# Fitting an Antibody Fv to a Cupin Domain, Edit by Edit

Our target is the (S)-ureidoglycine aminohydrolase cupin domain-containing protein from Bacteria. Cupins are known for their compact beta-barrel fold. The binder is an antibody Fv, with a heavy chain variable domain (HC) and a light chain variable domain (LC).

Target sequence: MPVEKIVTLEQSEPVSRTSGPKPNPKSGEPFTNNVTYFDHSSGNFKAGTWDCTAGSWEHNHPKLEFCYIVEGSVKIIEEDSGVTHVYNKGDSFVVPKGTRVTWVVEEYAKKLFVSAAHLEGL

Starting design: VH: QVQLQESGPGLVAPSQSLSITCTVSGFSLTSYGVNWVRQPPGKGLEWLGMISSSGSTFYNSALKSRLSISKDNSKSQVFLKMNSLHTDDTARYYCARYEYFTLDYWGQGTTLTVSS VL: DIVLTQSPASLSASVGETVTITCRASGNVIFLLAWYQQKQGKSPQLLVYYADKLADGVPSRFSGSGSGTQYSLKINSLQPDDFGSYYCQHLHDGRITFGGGTKLEIK

Co-folded model of the target and the binder:
Amino acid sequence: MPVEKIVTLEQSEPVSRTSGPKPNPKSGEPFTNNVTYFDHSSGNFKAGTWDCTAGSWEHNHPKLEFCYIVEGSVKIIEEDSGVTHVYNKGDSFVVPKGTRVTWVVEEYAKKLFVSAAHLEGL
Amino acid sequence: QVQLQESGPGLVAPSQSLSITCTVSGFSLTSYGVNWVRQPPGKGLEWLGMISSSGSTFYNSALKSRLSISKDNSKSQVFLKMNSLHTDDTARYYCARYEYFTLDYWGQGTTLTVSS
Amino acid sequence: DIVLTQSPASLSASVGETVTITCRASGNVIFLLAWYQQKQGKSPQLLVYYADKLADGVPSRFSGSGSGTQYSLKINSLQPDDFGSYYCQHLHDGRITFGGGTKLEIK
Repeated sequence: MPVEKIVTLEQSEPVSRTSGPKPNPKSGEPFTNNVTYFDHSSGNFKAGTWDCTAGSWEHNHPKLEFCYIVEGSVKIIEEDSGVTHVYNKGDSFVVPKGTRVTWVVEEYAKKLFVSAAHLEGL
Repeated sequence: QVQLQESGPGLVAPSQSLSITCTVSGFSLTSYGVNWVRQPPGKGLEWLGMISSSGSTFYNSALKSRLSISKDNSKSQVFLKMNSLHTDDTARYYCARYEYFTLDYWGQGTTLTVSS
Repeated sequence: DIVLTQSPASLSASVGETVTITCRASGNVIFLLAWYQQKQGKSPQLLVYYADKLADGVPSRFSGSGSGTQYSLKINSLQPDDFGSYYCQHLHDGRITFGGGTKLEIK
């Protein structure tokens, strides 16, 4: 049986890279780079890095997402109430599936992420 | 078609309580929050508080001890209560719909006079 | 708590002129800055949201701009219907703050 290798984010060979401007920003011209280092064949678990330049955009999170801020800061604003969450370097948080928020990057932000779906039976 | 309409007592004595009702139409209170704002004669706008579509409440910190906001989704009504009235509470009271982190539709307002 | 300081407090101008009203925040308000117009005896009406987006039905002679702590509302080619009071507004953590207002009067 093949032995799965440990994947080290930012050192191992990426599985995929995507980059581009965020469509329909609320402010600024945010540009993102997403690098996936692990993508489980089920499609239910991904891990990688993400960074973004200044701007803001609305996002409805389709999957449960764990985030750890490695550089800069982000703000997460709940659309329903305007409640604001501020996350700086070293902070971590989880965005539940279906959460409707506005992401704000004031200058630059980089995060590690894990997205997960289909947690049935837990 | 979006409309908000305030109704209140008009004249109230000091130390009494205020109750104002905001009746809405053209949208659901389960989809949009509503804010309360007042304006004393000849003066600017003062935010009083909000009730979100999910029922969370937020208040002006200077007035929080005297304010209560609630709603009845099935009647399309939002309620503002304010205790311990002073003559300084004389103002026009508005309700307004929350959208875009702003107040996109406003009622015509109702005047409250606090006088002995 | 963010304090919004509008300037000028009052302004006289003639029809056809271009005016600029400013709103300065005591802290960074990002893009969560709005402008309202209130005509004499009427309810306020939303003009600008997200700092620079015009609300539906607002004429293009109105424009909002700014970032960080400094924001402006510009009114090109003033019309008679534009006289009244103008307020900026910020939202932070579920709470709304208004500026003190700017009264725009006919010269």

Residues are counted straight along each chain as shown, not by an antibody numbering scheme.

How does the starting design sit? In the model, three HC serines, Ser52, Ser53 and Ser54, hydrogen-bond to target Asp80, and Ser52 also rests on target Ser81. HC Phe58 covers target Ser81 and Val83. HC Phe101 reaches target Ile77, Glu79, Gly82 and Thr102, while HC Tyr98 lies on Ser81 and bonds to the backbone of Gly82. From the LC, Phe31 covers target Lys26, Ser27, Ser56 and Thr102, Tyr50 bonds to and stacks against Lys26, Ile30 meets Lys75 and Val104, and Leu32 meets Ile77. LC Asn28 bonds to Glu106, Leu91 lies on Gly82, Asp93 bonds to the backbone of Thr84, and Gly94 pairs backbone to backbone with Gly82.

Structures and outcomes alike are computed, each effect coming from a comparison of interface scores given by a structure prediction model; nothing here is measured. Each variant is compared with the incumbent, the best design so far, and replaces it only if it ranks higher.

## HC S52D

HC Ser52 hydrogen-bonds to target Asp80 and touches Ser81. What happens when this small, neutral side chain becomes an acid?

The edit is predicted to be strongly deleterious, and the starting design remains the incumbent. The model no longer places the binder with any confidence, so there are no new contacts to read. A likely reason is charge: Asp52 would bring a second negative group up to Asp80.

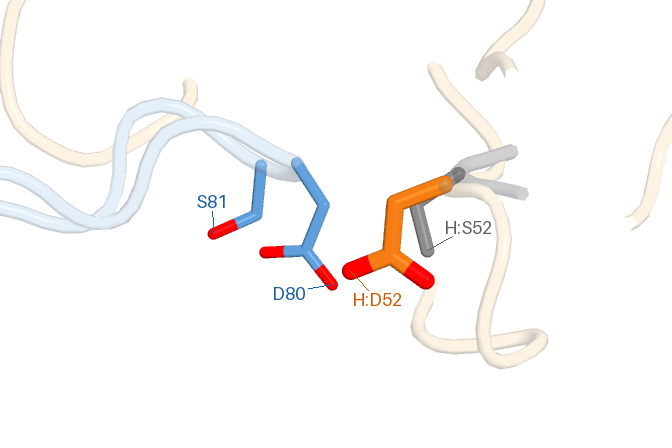
Close-up of HC S52D, old side chain gray and new one orange, with target Asp80 and Ser81 in blue. The close-ups each come from a single predicted structure, whose polar contacts are dashed; the description keeps to bonds found in a majority of the models.

## HC S53Q/F58Y/Y98D with LC L32S

Now four edits arrive together. HC Ser53 bonds to Asp80, HC Phe58 covers Ser81 and Val83, HC Tyr98 touches Ser81 and the backbone of Gly82, and LC Leu32 sits on Ile77. Can the interface absorb all four?

By the score, this variant is far inferior, and the incumbent stays. The predicted pose cannot be trusted at any of the four positions. Y98D may hurt by adding negative charge near Glu79 and Asp80, but the set does not show which edit does the damage.

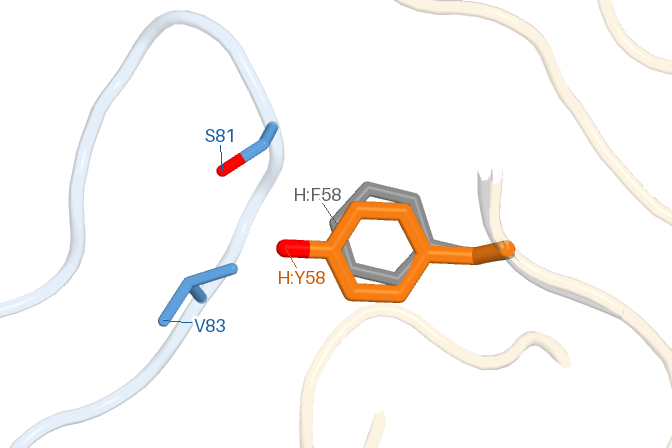
Close-up of HC F58Y, laid onto the earlier design's pose, near target Ser81 and Val83.

## HC S53R/F101L with LC F31W/L91V

HC Ser53 is edited again, this time to a positive residue facing Asp80. HC Phe101 spans Ile77, Glu79, Gly82 and Thr102; LC Phe31 covers Lys26, Ser27, Ser56 and Thr102; LC Leu91 lies on Gly82. Does an opposite charge at position 53 pay for reshaping three greasy contacts?

The variant comes out far behind in the prediction, so nothing is carried forward. No reliable interface remains to inspect. One possibility is that the new side chain sizes, smaller at 101 and 91 and larger at 31, no longer fit the surface, though the edits cannot be separated.

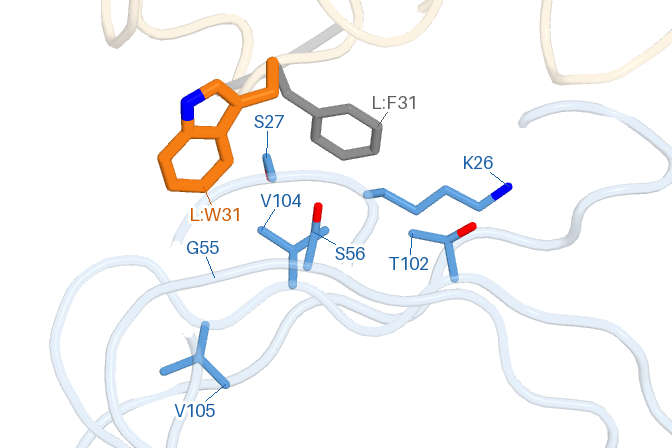
Close-up of LC F31W with target Lys26, Ser27, Gly55, Ser56, Thr102, Val104 and Val105.

## HC S52A/S54V/F58V/Y98Q

This variant stays within the HC. Ser52 and Ser54 both bond to Asp80, Phe58 covers Ser81 and Val83, and Tyr98 touches Ser81 and the backbone of Gly82. What if two of the serines lose their hydroxyls while both aromatic rings disappear?

The combination is predicted to be severely harmful, and the incumbent holds. Again the model offers no dependable placement. Alanine and valine have no side-chain polar group to offer Asp80, which probably contributes, but the blame cannot be divided among the four.

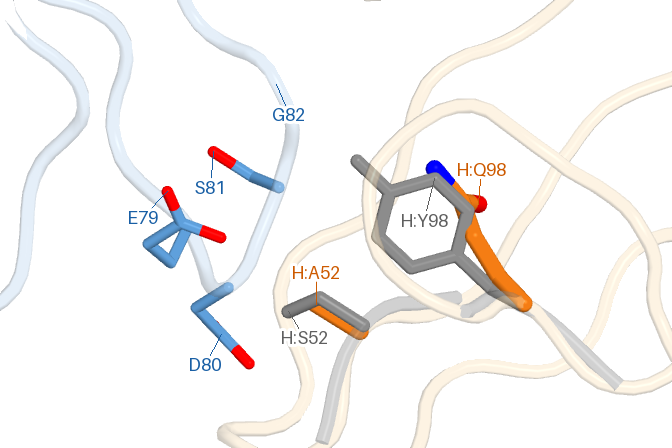
Close-up of HC Y98Q and S52A, laid onto the earlier design's pose, with target Glu79, Asp80, Ser81 and Gly82.

## HC F101Q with LC I30R/Y50N/D93Y

HC Phe101 spans Ile77, Glu79, Gly82 and Thr102. In the LC, Ile30 rests on Lys75 and Val104, Tyr50 bonds to and stacks on Lys26, and Asp93 bonds to the backbone of Thr84. Would polar or charged replacements serve in these places?

The score puts this variant far below the incumbent, which is kept. The predicted contacts dissolve into uncertainty. I30R sets a positive charge near Lys75, a plausible source of repulsion, but any of the four could be responsible.

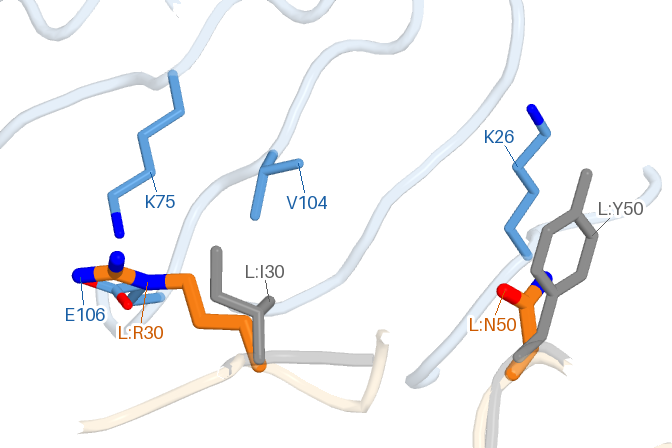
Close-up of LC I30R and Y50N, laid onto the earlier design's pose, with target Lys26, Lys75, Val104 and Glu106.

## HC S54H

A single edit lets us ask a cleaner question. HC Ser54 hydrogen-bonds to Asp80. Can a much larger polar side chain do the same job?

It can, by this reckoning: the edit is predicted to be neutral, and the incumbent is not replaced. His54 keeps the bond to Asp80 and adds packing against it, while LC Asp93 gains a backbone pairing with Gly82. Histidine is polar too, which probably explains why the exchange is tolerated.

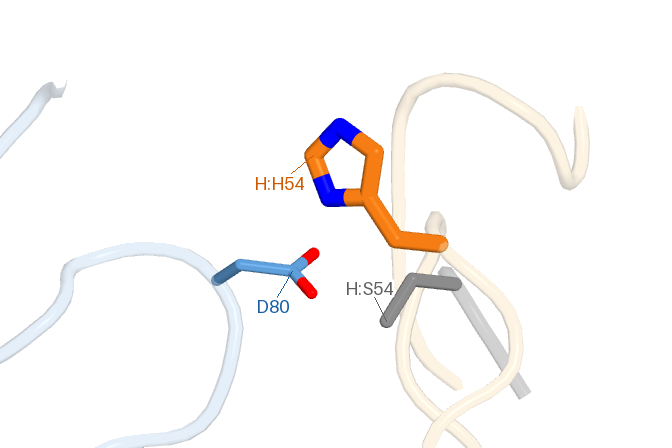
Close-up of HC S54H beside target Asp80.

## HC F58N

HC Phe58 covers target Ser81 and Val83. Suppose that ring gives way to a smaller, polar asparagine. Should we expect a loss?

The edit is predicted to be beneficial, and F58N is carried forward in a new incumbent. Yet Asn58 makes no lasting contact with the target, and HC Tyr98 also stops packing on Ser81. The listed contacts do not explain the gain.

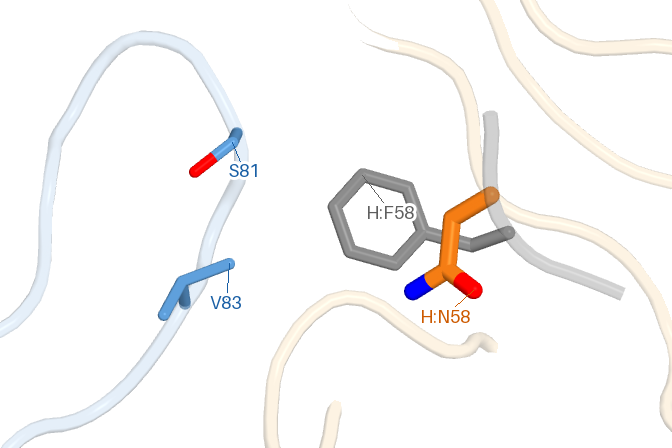
Close-up of HC F58N near target Ser81 and Val83.

## HC S53N/Y98Q/F101Y with LC Y50F

In the new incumbent, HC Ser53 bonds to Asp80 through both backbone and side chain, and the HC Tyr98 side chain now bonds to the backbone of Glu79. HC Phe101 keeps its contacts with Ile77, Glu79, Gly82 and Thr102, and LC Tyr50 still holds Lys26. Two of these edits merely add or remove an aromatic hydroxyl. Is the set gentle enough?

It comes out far behind, and the incumbent with F58N stays. No pose is convincing enough to interpret. Y50F removes the hydroxyl from a residue that bonds to Lys26, which may matter, but the other three edits cloud the picture.

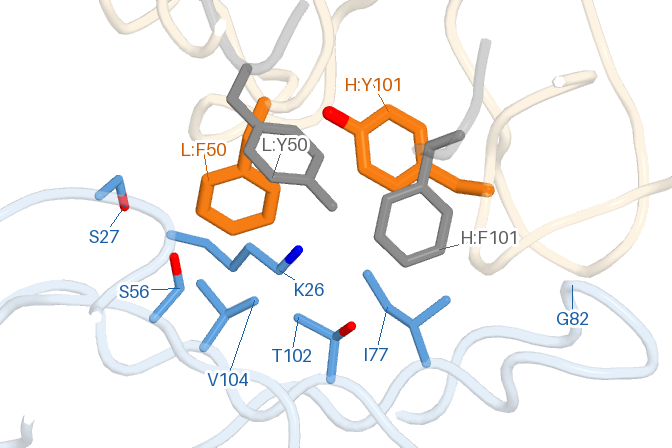
Close-up of HC F101Y and LC Y50F with target Lys26, Ser27, Ser56, Ile77, Gly82, Thr102 and Val104.

## HC M50Q/S52P with LC F31T/Y50E

HC Met50 sits on Ser81, and HC Ser52 bonds to and touches Asp80. LC Phe31 covers Lys26, Ser27, Ser56 and Thr102, and LC Tyr50 grips Lys26. Glutamate at LC 50 could pair with that lysine. Is a salt bridge a fair trade?

As a set, the edits are predicted to be deleterious, and the incumbent survives. This time the contacts are readable. LC Glu50 does form the salt bridge with Lys26, but it also lies near target Glu58, a like charge. LC Thr31 hardly meets Lys26, and LC Ile30 leaves Glu106. HC Gln50 bonds to the backbone of Ser81, HC Pro52 touches Ser81, HC Tyr98 reaches Asp80, and HC Tyr100 bonds to Lys26 and Glu58. The new contacts apparently do not compensate; losing the broad Phe31 ring is one likely cost.

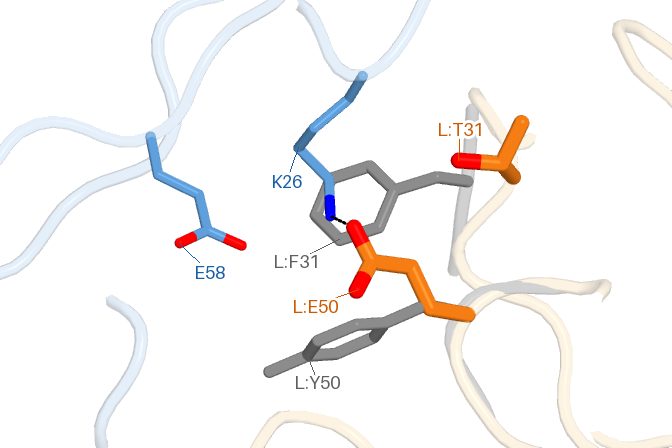
Close-up of LC F31T and Y50E with target Lys26 and Glu58, the old binder laid onto the new pose.

## HC Y98F

The HC Tyr98 side chain bonds to the backbone of target Glu79. Phenylalanine keeps the ring but drops the hydroxyl. Is that bond worth having?

The variant is superior by the score, and Y98F joins F58N in the incumbent. The bond to Glu79 is gone; Phe98 packs on Ser81 instead, and HC Ser52 now touches Ser81 as well. Perhaps the less polar ring simply favors packing here.

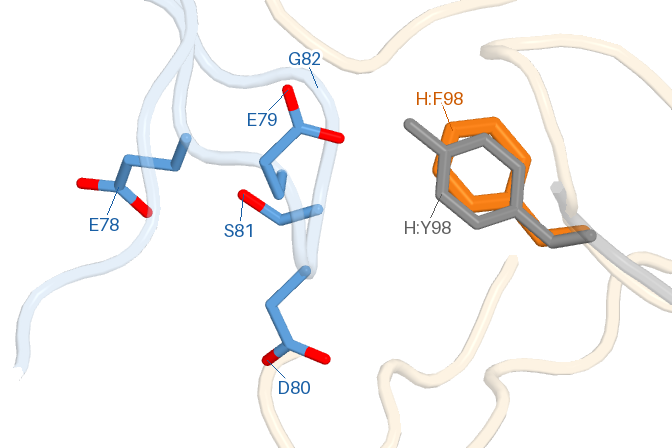
Close-up of HC Y98F with target Glu78, Glu79, Asp80, Ser81 and Gly82.

## HC S54V with LC I30V/L91P/D93E

HC Ser54 bonds to Asp80 through backbone and side chain. LC Ile30 rests on Val104 and Glu106, LC Leu91 on Gly82, and the LC Asp93 side chain bonds to the backbone of Thr84. Three of the four replacements keep something of the old character. Does that protect them?

The set is predicted to be strongly harmful, so the incumbent remains. The model loses its grip on the pose. S54V takes away a polar side chain facing Asp80, a plausible part of the trouble, though no edit is isolated.

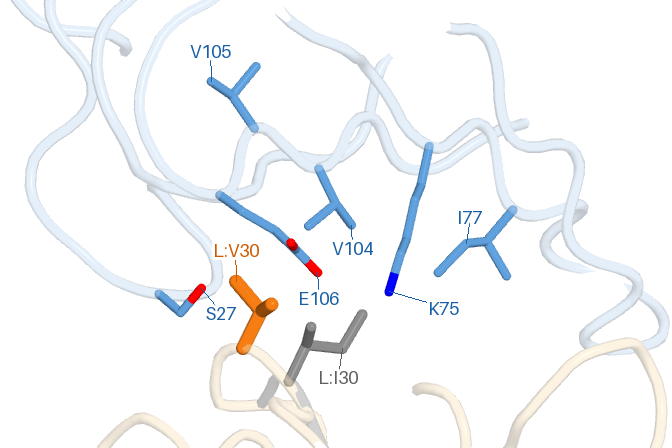
Close-up of LC I30V with target Ser27, Lys75, Ile77, Val104, Val105 and Glu106.

## LC I30L

LC Ile30 rests on target Val104 and Glu106. Leucine has the same atoms in a different branching. Does the interface notice?

Hardly: the edit is predicted to be harmless but no improvement, and it is not carried forward. Leu30 keeps Glu106 and gives up Val104. Similar size and greasiness likely account for the even result.

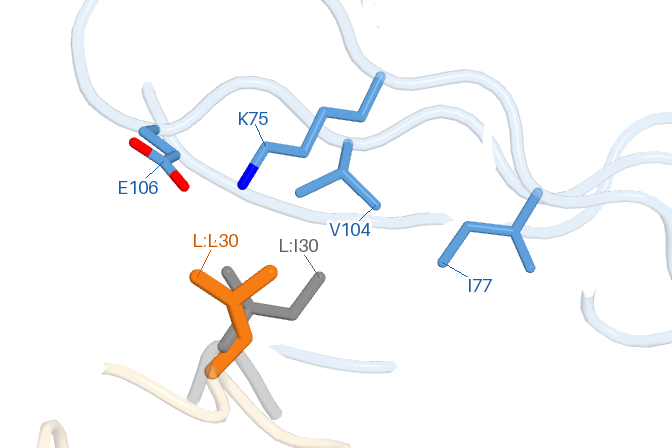
Close-up of LC I30L with target Lys75, Ile77, Val104 and Glu106.

## HC M50Y

HC Met50 packs on target Ser81. Would a tyrosine ring cover that serine any better?

The prediction calls it neutral, and the incumbent keeps Met50. Tyr50 also packs on Ser81, but HC Ser52 loses its own touch there. Both side chains are large enough to cover the serine, which may be why little changes.

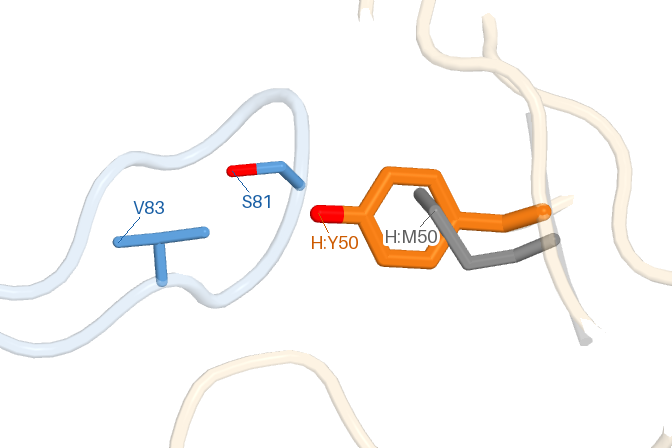
Close-up of HC M50Y with target Ser81 and Val83.

## LC V29A/I30L/H92D/R95K

LC I30L returns with company. Ile30 touches Val104 and Glu106, but Val29, His92 and Arg95 have no steady contact with the target. Can edits at such quiet positions matter?

This variant is predicted to be beneficial, and all four edits are carried forward. Leu30 again keeps only Glu106, and the other three new residues still touch nothing steadily. Instead, the unchanged LC Phe31 and Leu32 now pack on Ile77. Since I30L alone was neutral against this same incumbent, it does not account for the gain by itself; how the others contribute is unresolved.

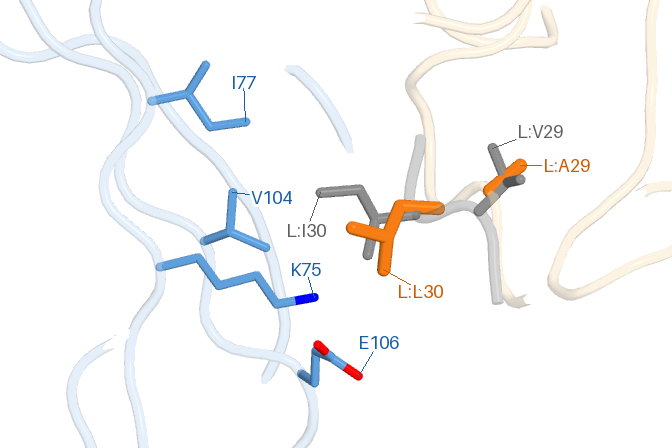
Close-up of LC I30L and V29A with target Lys75, Ile77, Val104 and Glu106.

## The design that results

The overall best carries HC F58N/Y98F and LC V29A/I30L/H92D/R95K. It is predicted to be far superior to the starting design, with a confidently modelled interface.

Final design: VH: QVQLQESGPGLVAPSQSLSITCTVSGFSLTSYGVNWVRQPPGKGLEWLGMISSSGSTNYNSALKSRLSISKDNSKSQVFLKMNSLHTDDTARYYCARFEYFTLDYWGQGTTLTVSS VL: DIVLTQSPASLSASVGETVTITCRASGNALFLLAWYQQKQGKSPQLLVYYADKLADGVPSRFSGSGSGTQYSLKINSLQPDDFGSYYCQHLDDGKITFGGGTKLEIK

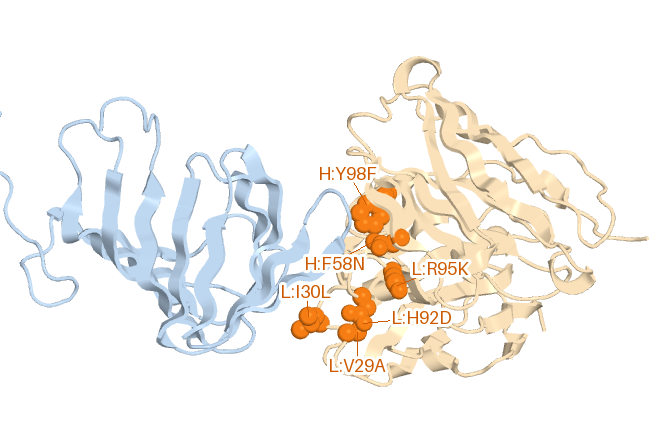
The whole final complex, target pale blue and binder pale orange, with the side chains that differ from the start as orange spheres.

## What this target wants from a binder

What do the predictions favor? Around target Asp80, small polar residues at HC 52, 53 and 54. An acid at 52 is the clearest thing to avoid, since S52D failed alone. Histidine at 54 is tolerated; valine there appeared only in failing sets, as did every replacement at 53.

Around target Ser81, HC 98 favors phenylalanine, while Gln and Asp occurred only in losing combinations. HC 50 accepts Met or Tyr. HC 58 does better with Asn than with Phe, for reasons the contacts leave open.

For the greasier patch around target Ile77 and Thr102, keep HC Phe101, LC Phe31 and LC Leu32. Leu, Gln and Tyr at HC 101, Trp and Thr at LC 31, and Ser at LC 32 all came in losing groups, so the case for the originals is suggestive, not proven. LC 30 takes Ile or Leu.

At target Lys26, LC Tyr50 offers both a ring and a hydrogen bond. Asn, Phe and Glu there never featured in a winning set, and Glu also meets the like charge of Glu58. LC Leu91 and Asp93 are best left alone on similar, equally shared evidence.

Finally, residues without direct contact deserve attention too: the LC group that helped was mostly made of them.